The target was ribose 5-phosphate isomerase B from an Armatimonadota bacterium: MRVAFGCDHAGVVLREPIAQALAELQVEVEDFGTFEGAPVDYCLYAEPVARAVASGEAELGILACGTGVGMAIAANKVPGAYAAHASDPYTARMAREHNGANILALGGRVVGAGLAQDIVRAFVTAQPSTDERHARRRRQFRELERRALQGGR

The starting design was a 70-residue minibinder: DRELERAAREVLRLIRRLGLPLSVEYVPENRVYLVLDERGNYQPVGSRSPRAFEAAVKWVRRYDERLRAQ

Structure prediction before any mutation:
Amino acid sequence: MRVAFGCDHAGVVLREPIAQALAELQVEVEDFGTFEGAPVDYCLYAEPVARAVASGEAELGILACGTGVGMAIAANKVPGAYAAHASDPYTARMAREHNGANILALGGRVVGAGLAQDIVRAFVTAQPSTDERHARRRRQFRELERRALQGGR
Amino acid sequence: DRELERAAREVLRLIRRLGLPLSVEYVPENRVYLVLDERGNYQPVGSRSPRAFEAAVKWVRRYDERLRAQ
């Protein structure tokens, strides 16, 4: 399994805890940055991660900024990316299992290292449910996306 | 920034040596270079970290692998 990772300057604090959790899960990581110490625009890092996930180059993505909210919004502008913001492991697991999220976004100003690791483990180890209720709702996400791309309603 | 420019040039040399359809562009607002393909996929190249250069090289080499596997 390969996971794409990206962060801005406020999410950098979570890089090493996340990398450690992924290494323990034997997950290969593609790190898109930032590697800068100065402020950067989080969209510049959300987009390449979302594109890597949408194209299947990475199976999942993990994005970190100050709160995680901006990363989720930016990633969700990429067709085929379904980003969920989570600050707890239950939400992260359910986002994967029930909603079919393929990108997790979390905040370096919100969660500490240990909680970030729990959230990441819950997200990465979860599997999308085959329950028809959840499968139908995931198909609805794709239909909404398809109509938006065609300039539709 | 001399280190950023040097890193970008090394990545460009790798792209040329491998004959890949990739380009390198500068983003002034973030003071980074991007390595990008024609479909809009990209890897930012940072300025002050060996990790940034290594990530860019890894991304380029993986692009090469995918292209050869087609």

The site comprised a target strand and the loop after it (E28 to E36, including F32 and F35), a helical face bearing L44, Y45, E47, P48 and R51, and flanking charged residues such as R2, R15, E16, D41 and E57. All structures and changes in binding described here were computed by a predictive model, and none was measured. Each step began from the best design up to that point, termed the parent.

Step 1 made Y42→L in the binder's third strand, where the tyrosine lay against target L44, E47 and P48 and hydrogen-bonded to E47 and the L44 backbone. Given this substitution, the binder was predicted to bind worse. Leucine still met target E47 and P48 but lost L44 and the hydrogen bonds, suggesting that the larger, polar ring suited this helix better.

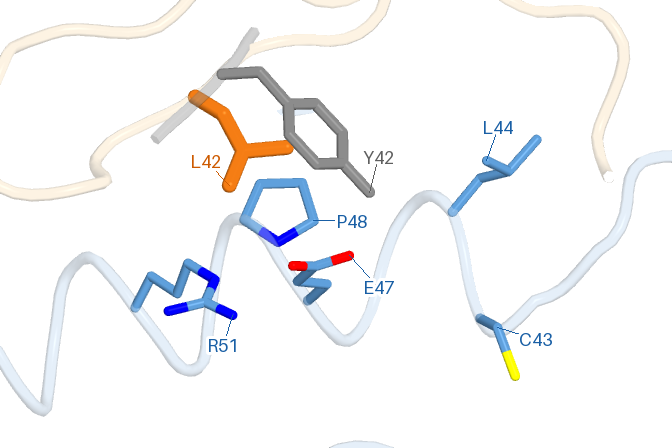
Binder Y42→L beside target L44, E47 and P48, with the old side chain in gray, the new one in orange and target residues in blue. The close-ups each come from a single predicted structure, whose polar contacts are dashed; the description keeps to bonds found in a majority of the models.

Step 2 made K58→R in the second helix, where the lysine hydrogen-bonded to the backbone of target V29. Carrying it, the design was probably a weaker binder than the parent. Arginine only grazed target D31, and its bulkier tip may have been unable to take up the same hydrogen bond.

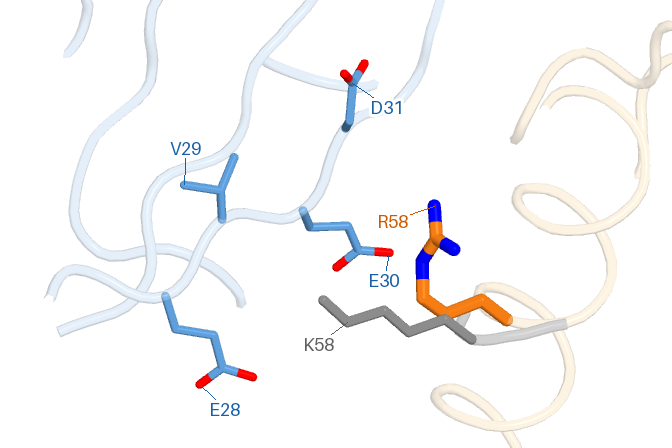
Binder K58→R beside target E28, V29, E30 and D31.

Step 3 made Y42→F + A55→E, altering both the tyrosine on the target helix and a second-helix alanine that rested on target F35. The variant was expected to bind far less tightly than the parent. It could not be placed reliably on the target. Either losing the hydroxyl or pressing a charge against F35 could have been responsible.

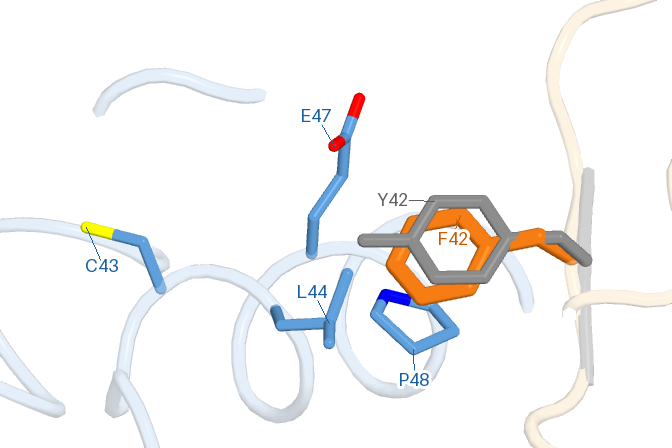
Binder Y42→F, overlaid on the parent's pose, with target L44, E47 and P48.

Step 4 made N41→D in the third strand, at an asparagine that only brushed target R51. The change was predicted to hurt binding substantially. Aspartate formed a salt bridge with that arginine, but the bridges from binder R51 to target E16 and from binder R62 to target E57 disappeared. The local gain may have come at the expense of the wider fit.

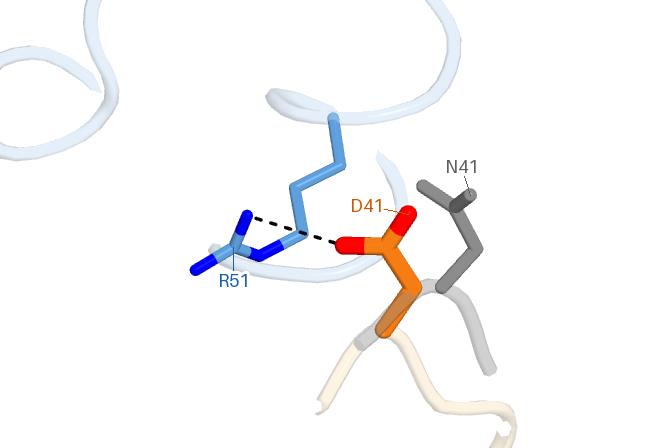
Binder N41→D beside target R51.

Step 5 made V32→A + A55→M. The valine, in the second strand, lightly touched target L44 and Y45, while the alanine sat on target F35. With this pair, the binder was expected to bind much worse. Methionine reached both target F32 and F35, but binder N30 loosened its hold on target V40 and D41, and binder R39 lost its backbone hydrogen bond to target R51. The added bulk may have shifted the binder, although neither substitution was tested alone.

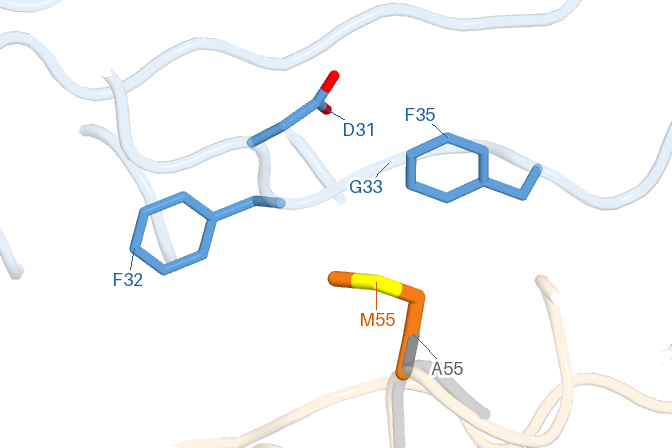
Binder A55→M with target F32 and F35, the parent overlaid on the new pose.

Step 6 made N41→D + Y42→L, at the neighboring residues facing target R51 and the target's L44, E47 and P48 patch. The resulting design was probably a weaker binder than the parent. Leucine covered the patch without hydrogen bonds, while aspartate paired with target R51 but sat near the like charge of target E47. The contacts did not explain why the pair fared less badly than N41→D alone.

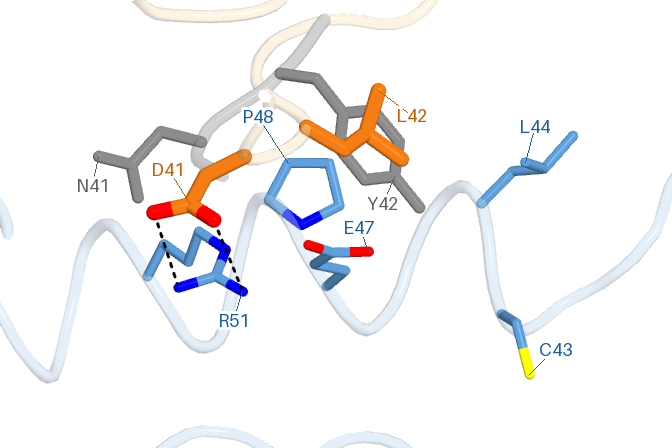
Binder N41→D + Y42→L with target L44, E47, P48 and R51, the parent overlaid on the new pose.

Step 7 made L34→M + R62→H. The second-strand leucine touched target L44, and the second-helix arginine formed a salt bridge with target E57 while lying against target R2. The variant was predicted to bind far less tightly than the parent. No dependable binding arrangement emerged, so the loss could not be traced to a contact or to either substitution.

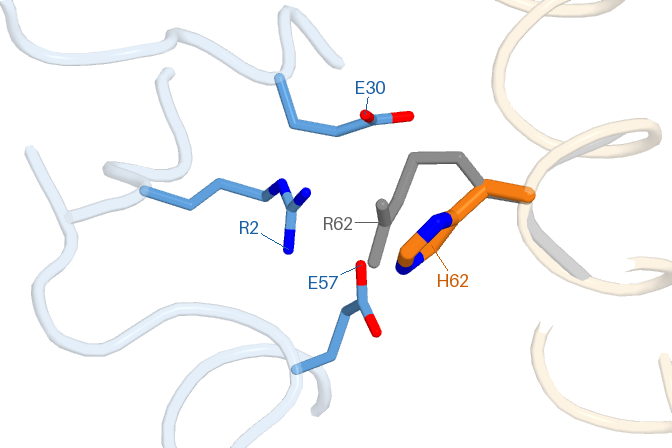
Binder R62→H, overlaid on the parent's pose, with target R2, E30 and E57.

Step 8 made Q43→M in the third strand, where glutamine lay on target F32 and hydrogen-bonded to the backbone of target D31. The change was predicted to help binding, and the variant became the parent. Methionine kept the F32 contact without the hydrogen bond, binder R48 came to rest on target F35, and binder R62 lost its bridge to target E57. A flexible, nonpolar side chain probably suited the F32 ring better than an amide did.

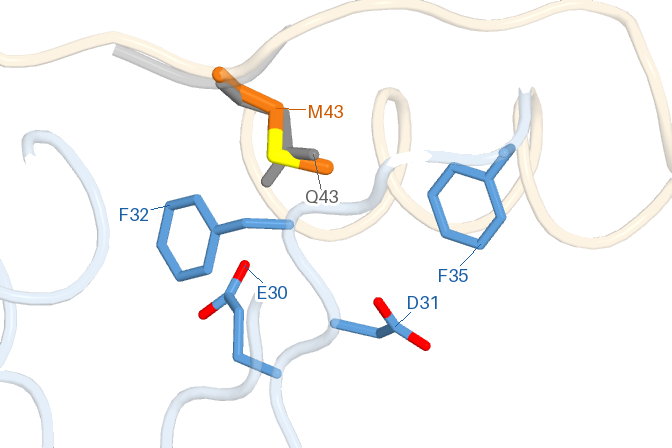
Binder Q43→M beside target D31, F32 and F35.

Step 9 made L34→F, at the leucine adjoining target L44. Given phenylalanine here, the binder was expected to bind much worse. The ring still met L44, but binder Y42 lost both its packing and its hydrogen bond to that residue, and binder R48 left target F35. The larger side chain may have crowded the tyrosine away.

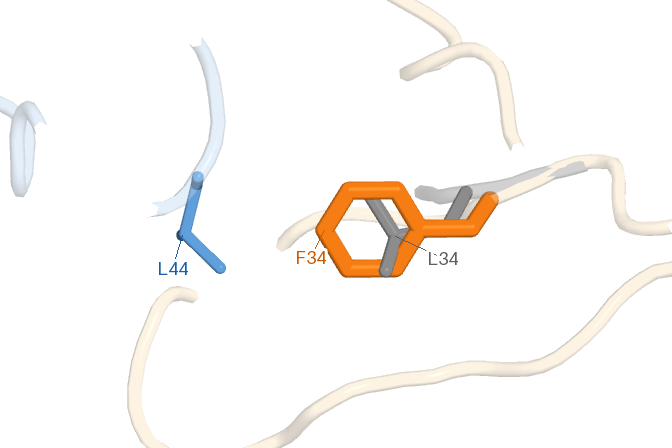
Binder L34→F beside target L44.

Step 10 made N41→H + S47→D. The asparagine scarcely reached target R51, and the serine, in the loop after the third strand, hydrogen-bonded through its backbone to target E36. Carrying both, the design was predicted to be a stronger binder and became the parent, with M43 retained. Histidine lay against target R51 and hydrogen-bonded to target E57, which also gained a salt bridge from binder R39. Aspartate nestled against target F35 and E36 and hydrogen-bonded to T34 and the F35 backbone. These gains apparently outweighed the nearby negative charge of E36, though the step did not separate the two contributions.

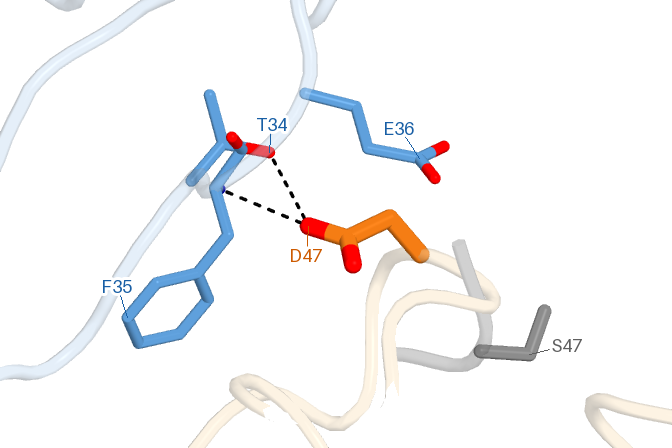
Binder S47→D with target T34, F35 and E36, the preceding parent overlaid on the new pose.

Step 11 made Y42→L in this parent, whose tyrosine covered target L44, E47 and P48 and hydrogen-bonded to E47. The variant was expected to bind far less tightly. Leucine retained only packing against E47 and P48, binder H41 lost target R51 and E57, and binder R39 lost its salt bridge. The tyrosine therefore seemed to help position its neighbors.

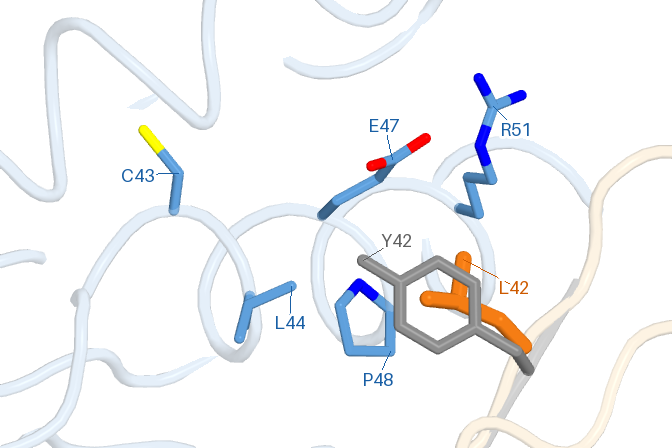
Binder Y42→L beside target L44, E47, P48 and R51.

Step 12 made R51→K in the binder's second helix, where arginine touched target F35 and formed a salt bridge with target E16, close to target R15. The change was computed to be about neutral for binding, and the parent was kept. Lysine preserved only the F35 contact. Losing the bridge may have been offset by less repulsion from R15.

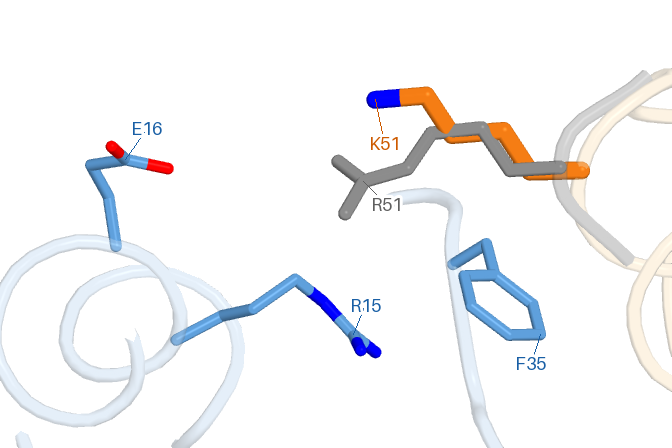
Binder R51→K beside target R15, E16 and F35.

Step 13 made R16→E + A52→S. The arginine, in the binder's first helix, had no consistent target contact, whereas the second-helix alanine rested on target F35. With these substitutions, the binder was predicted to bind much worse. Its placement became uncertain. Position 52 was the likelier cause because it lay in the interface, but this step alone could not show that.

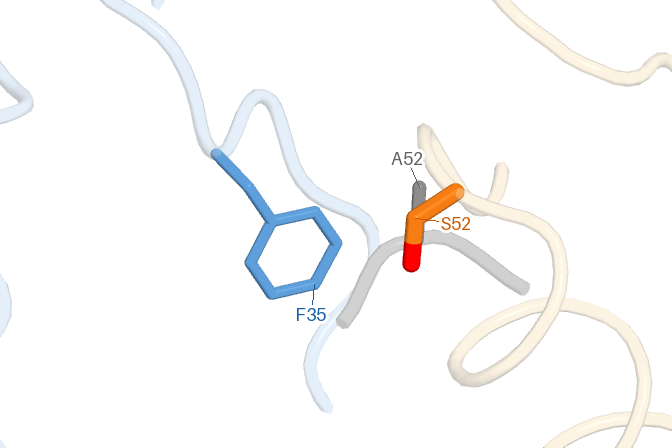
Binder A52→S, overlaid on the parent's pose, with target F35.

Step 14 made S49→E, at a loop serine lying against target E36. Carrying glutamate, the design was probably a weaker binder than the parent. The new side chain touched target F35 instead, and the hydrogen bonds from binder D47 to target T34 and from binder Y42 to target E47 were lost. Another negative charge near binder D47 and target E36 may have unsettled the loop.

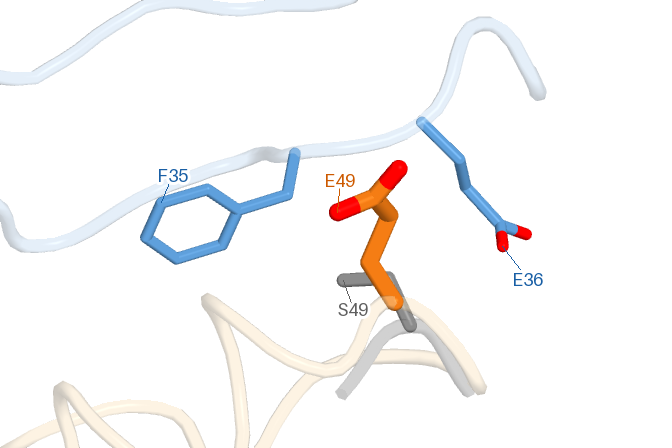
Binder S49→E beside target F35 and E36.

Step 15 made K58→E, at a lysine that by then only skimmed target V29. The variant was expected to bind about as well as the parent, which was retained. Glutamate made no lasting target contact, binder W59 lost target E30, and binder R62 lost target E28. Position 58 seemed to matter less than in step 2, perhaps because its hydrogen bond was already gone.

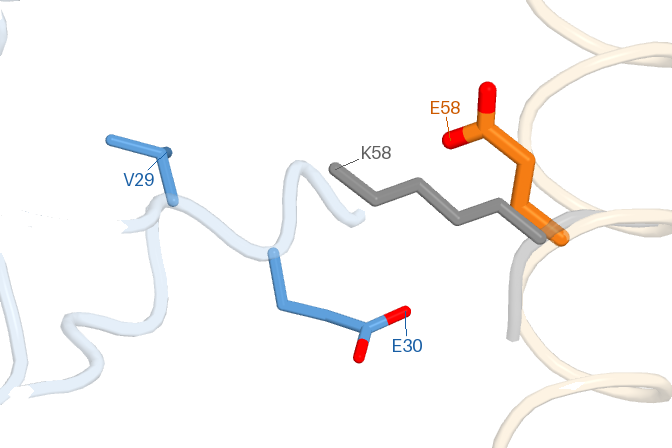
Binder K58→E beside target V29 and E30.

Step 16 made D47→N, at the aspartate that lay against target F35 and E36 and hydrogen-bonded to T34 and the F35 backbone. The change was predicted to hurt binding. Asparagine touched only target E36 and made neither bond. Since the side chains are similar in size, the carboxylate's ability to accept hydrogen bonds was probably worth more than relief from charge repulsion.

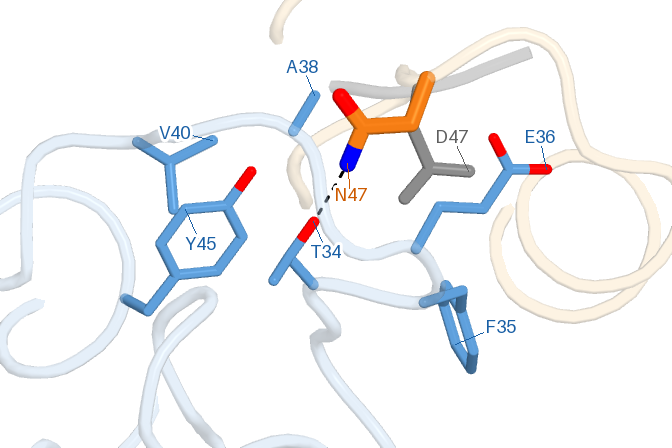
Binder D47→N beside target T34, F35 and E36.

Step 17 made R66→H in the second helix, where arginine lay against target E57 in a salt bridge. Given histidine, the binder was expected to bind worse. The new residue had no stable target contact, presumably because it was too short and too weakly charged to engage E57.

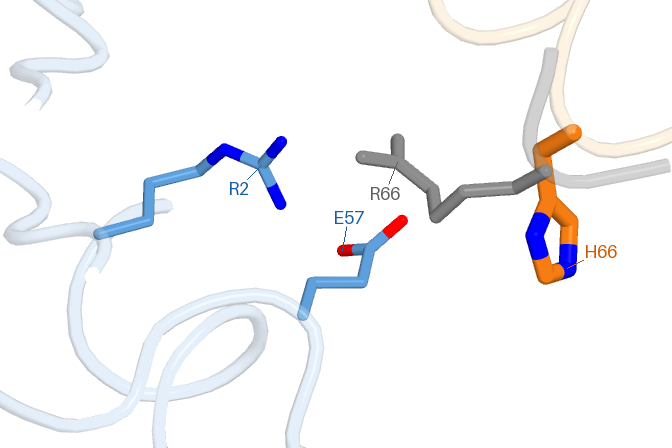
Binder R66→H beside target R2 and E57.

Step 18 made Y42→L + S49→D, replacing the tyrosine on target L44, E47 and P48 and the serine on target E36. The design carrying both was probably a weaker binder than the parent. Leucine moved onto target R51, which lost contacts with binder R39 and H41. Aspartate touched target F35 and hydrogen-bonded through its backbone to target E36, while binder N30 regained contacts at target V40 and D41. These additions may have softened the large penalty predicted for Y42→L alone in this parent.

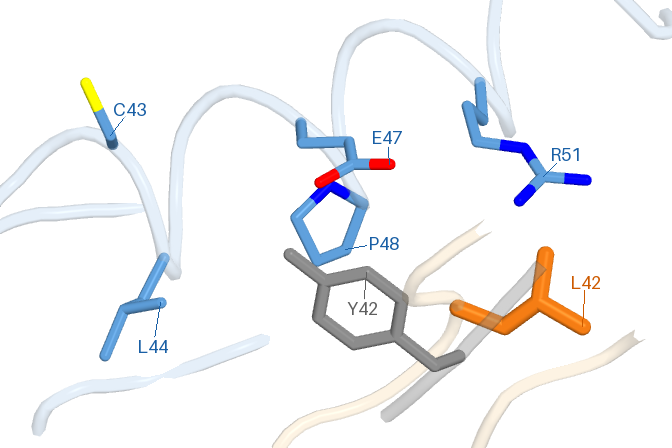
Binder Y42→L with target L44, E47, P48 and R51.

Step 19 made A52→S alone, at the alanine resting on target F35. The variant was predicted to bind far less tightly than the parent. It had no reliable placement, so this substitution was sufficient to reproduce the outcome of step 13. A hydroxyl was probably poorly tolerated in a close, nonpolar contact with the ring.

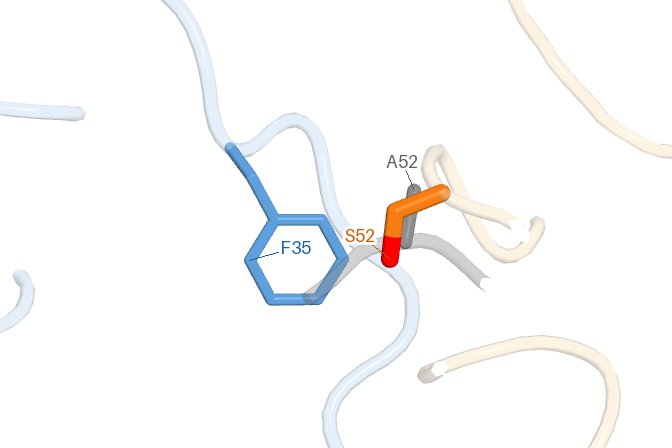
Binder A52→S beside target F35, with the variant overlaid on the parent's pose.

The best design overall came from step 10, carried N41→H + Q43→M + S47→D, and was predicted to bind far better than the starting design, with a confidently modelled interface: DRELERAAREVLRLIRRLGLPLSVEYVPENRVYLVLDERGHYMPVGDRSPRAFEAAVKWVRRYDERLRAQ

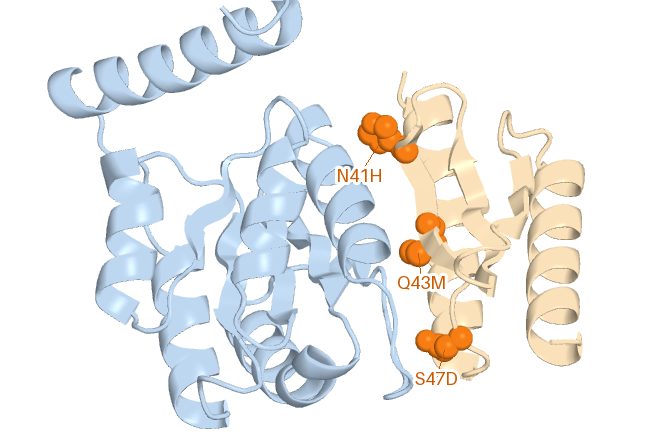
The final complex, with the target in pale blue, the binder in pale orange and the side chains changed from the start as orange spheres.

Taken together, the predictions favored a binder that covered target F32 and F35 with nonpolar groups: M43 and W59 on the former, and the small A52 and A55 on the latter. Serine at binder position 52 was strongly disfavored, as were both pairs that enlarged position 55. Against the target helix, they favored tyrosine at binder position 42, which combined broad packing with a hydrogen bond to target E47, and leucine over phenylalanine at position 34.

Around these patches, the preferred binder residues were aspartate at 47 for hydrogen bonds to the target loop, and arginine at 66 to reach target E57. Histidine at 41, facing target R51 and E57, was also part of the best design, although it was tested only alongside D47. Lysine at binder position 51 and glutamate at 58 were tolerated in that design. The predictions argued against aspartate at 41 and glutamate at 49, and more generally against gaining a local contact at the expense of those already holding the interface.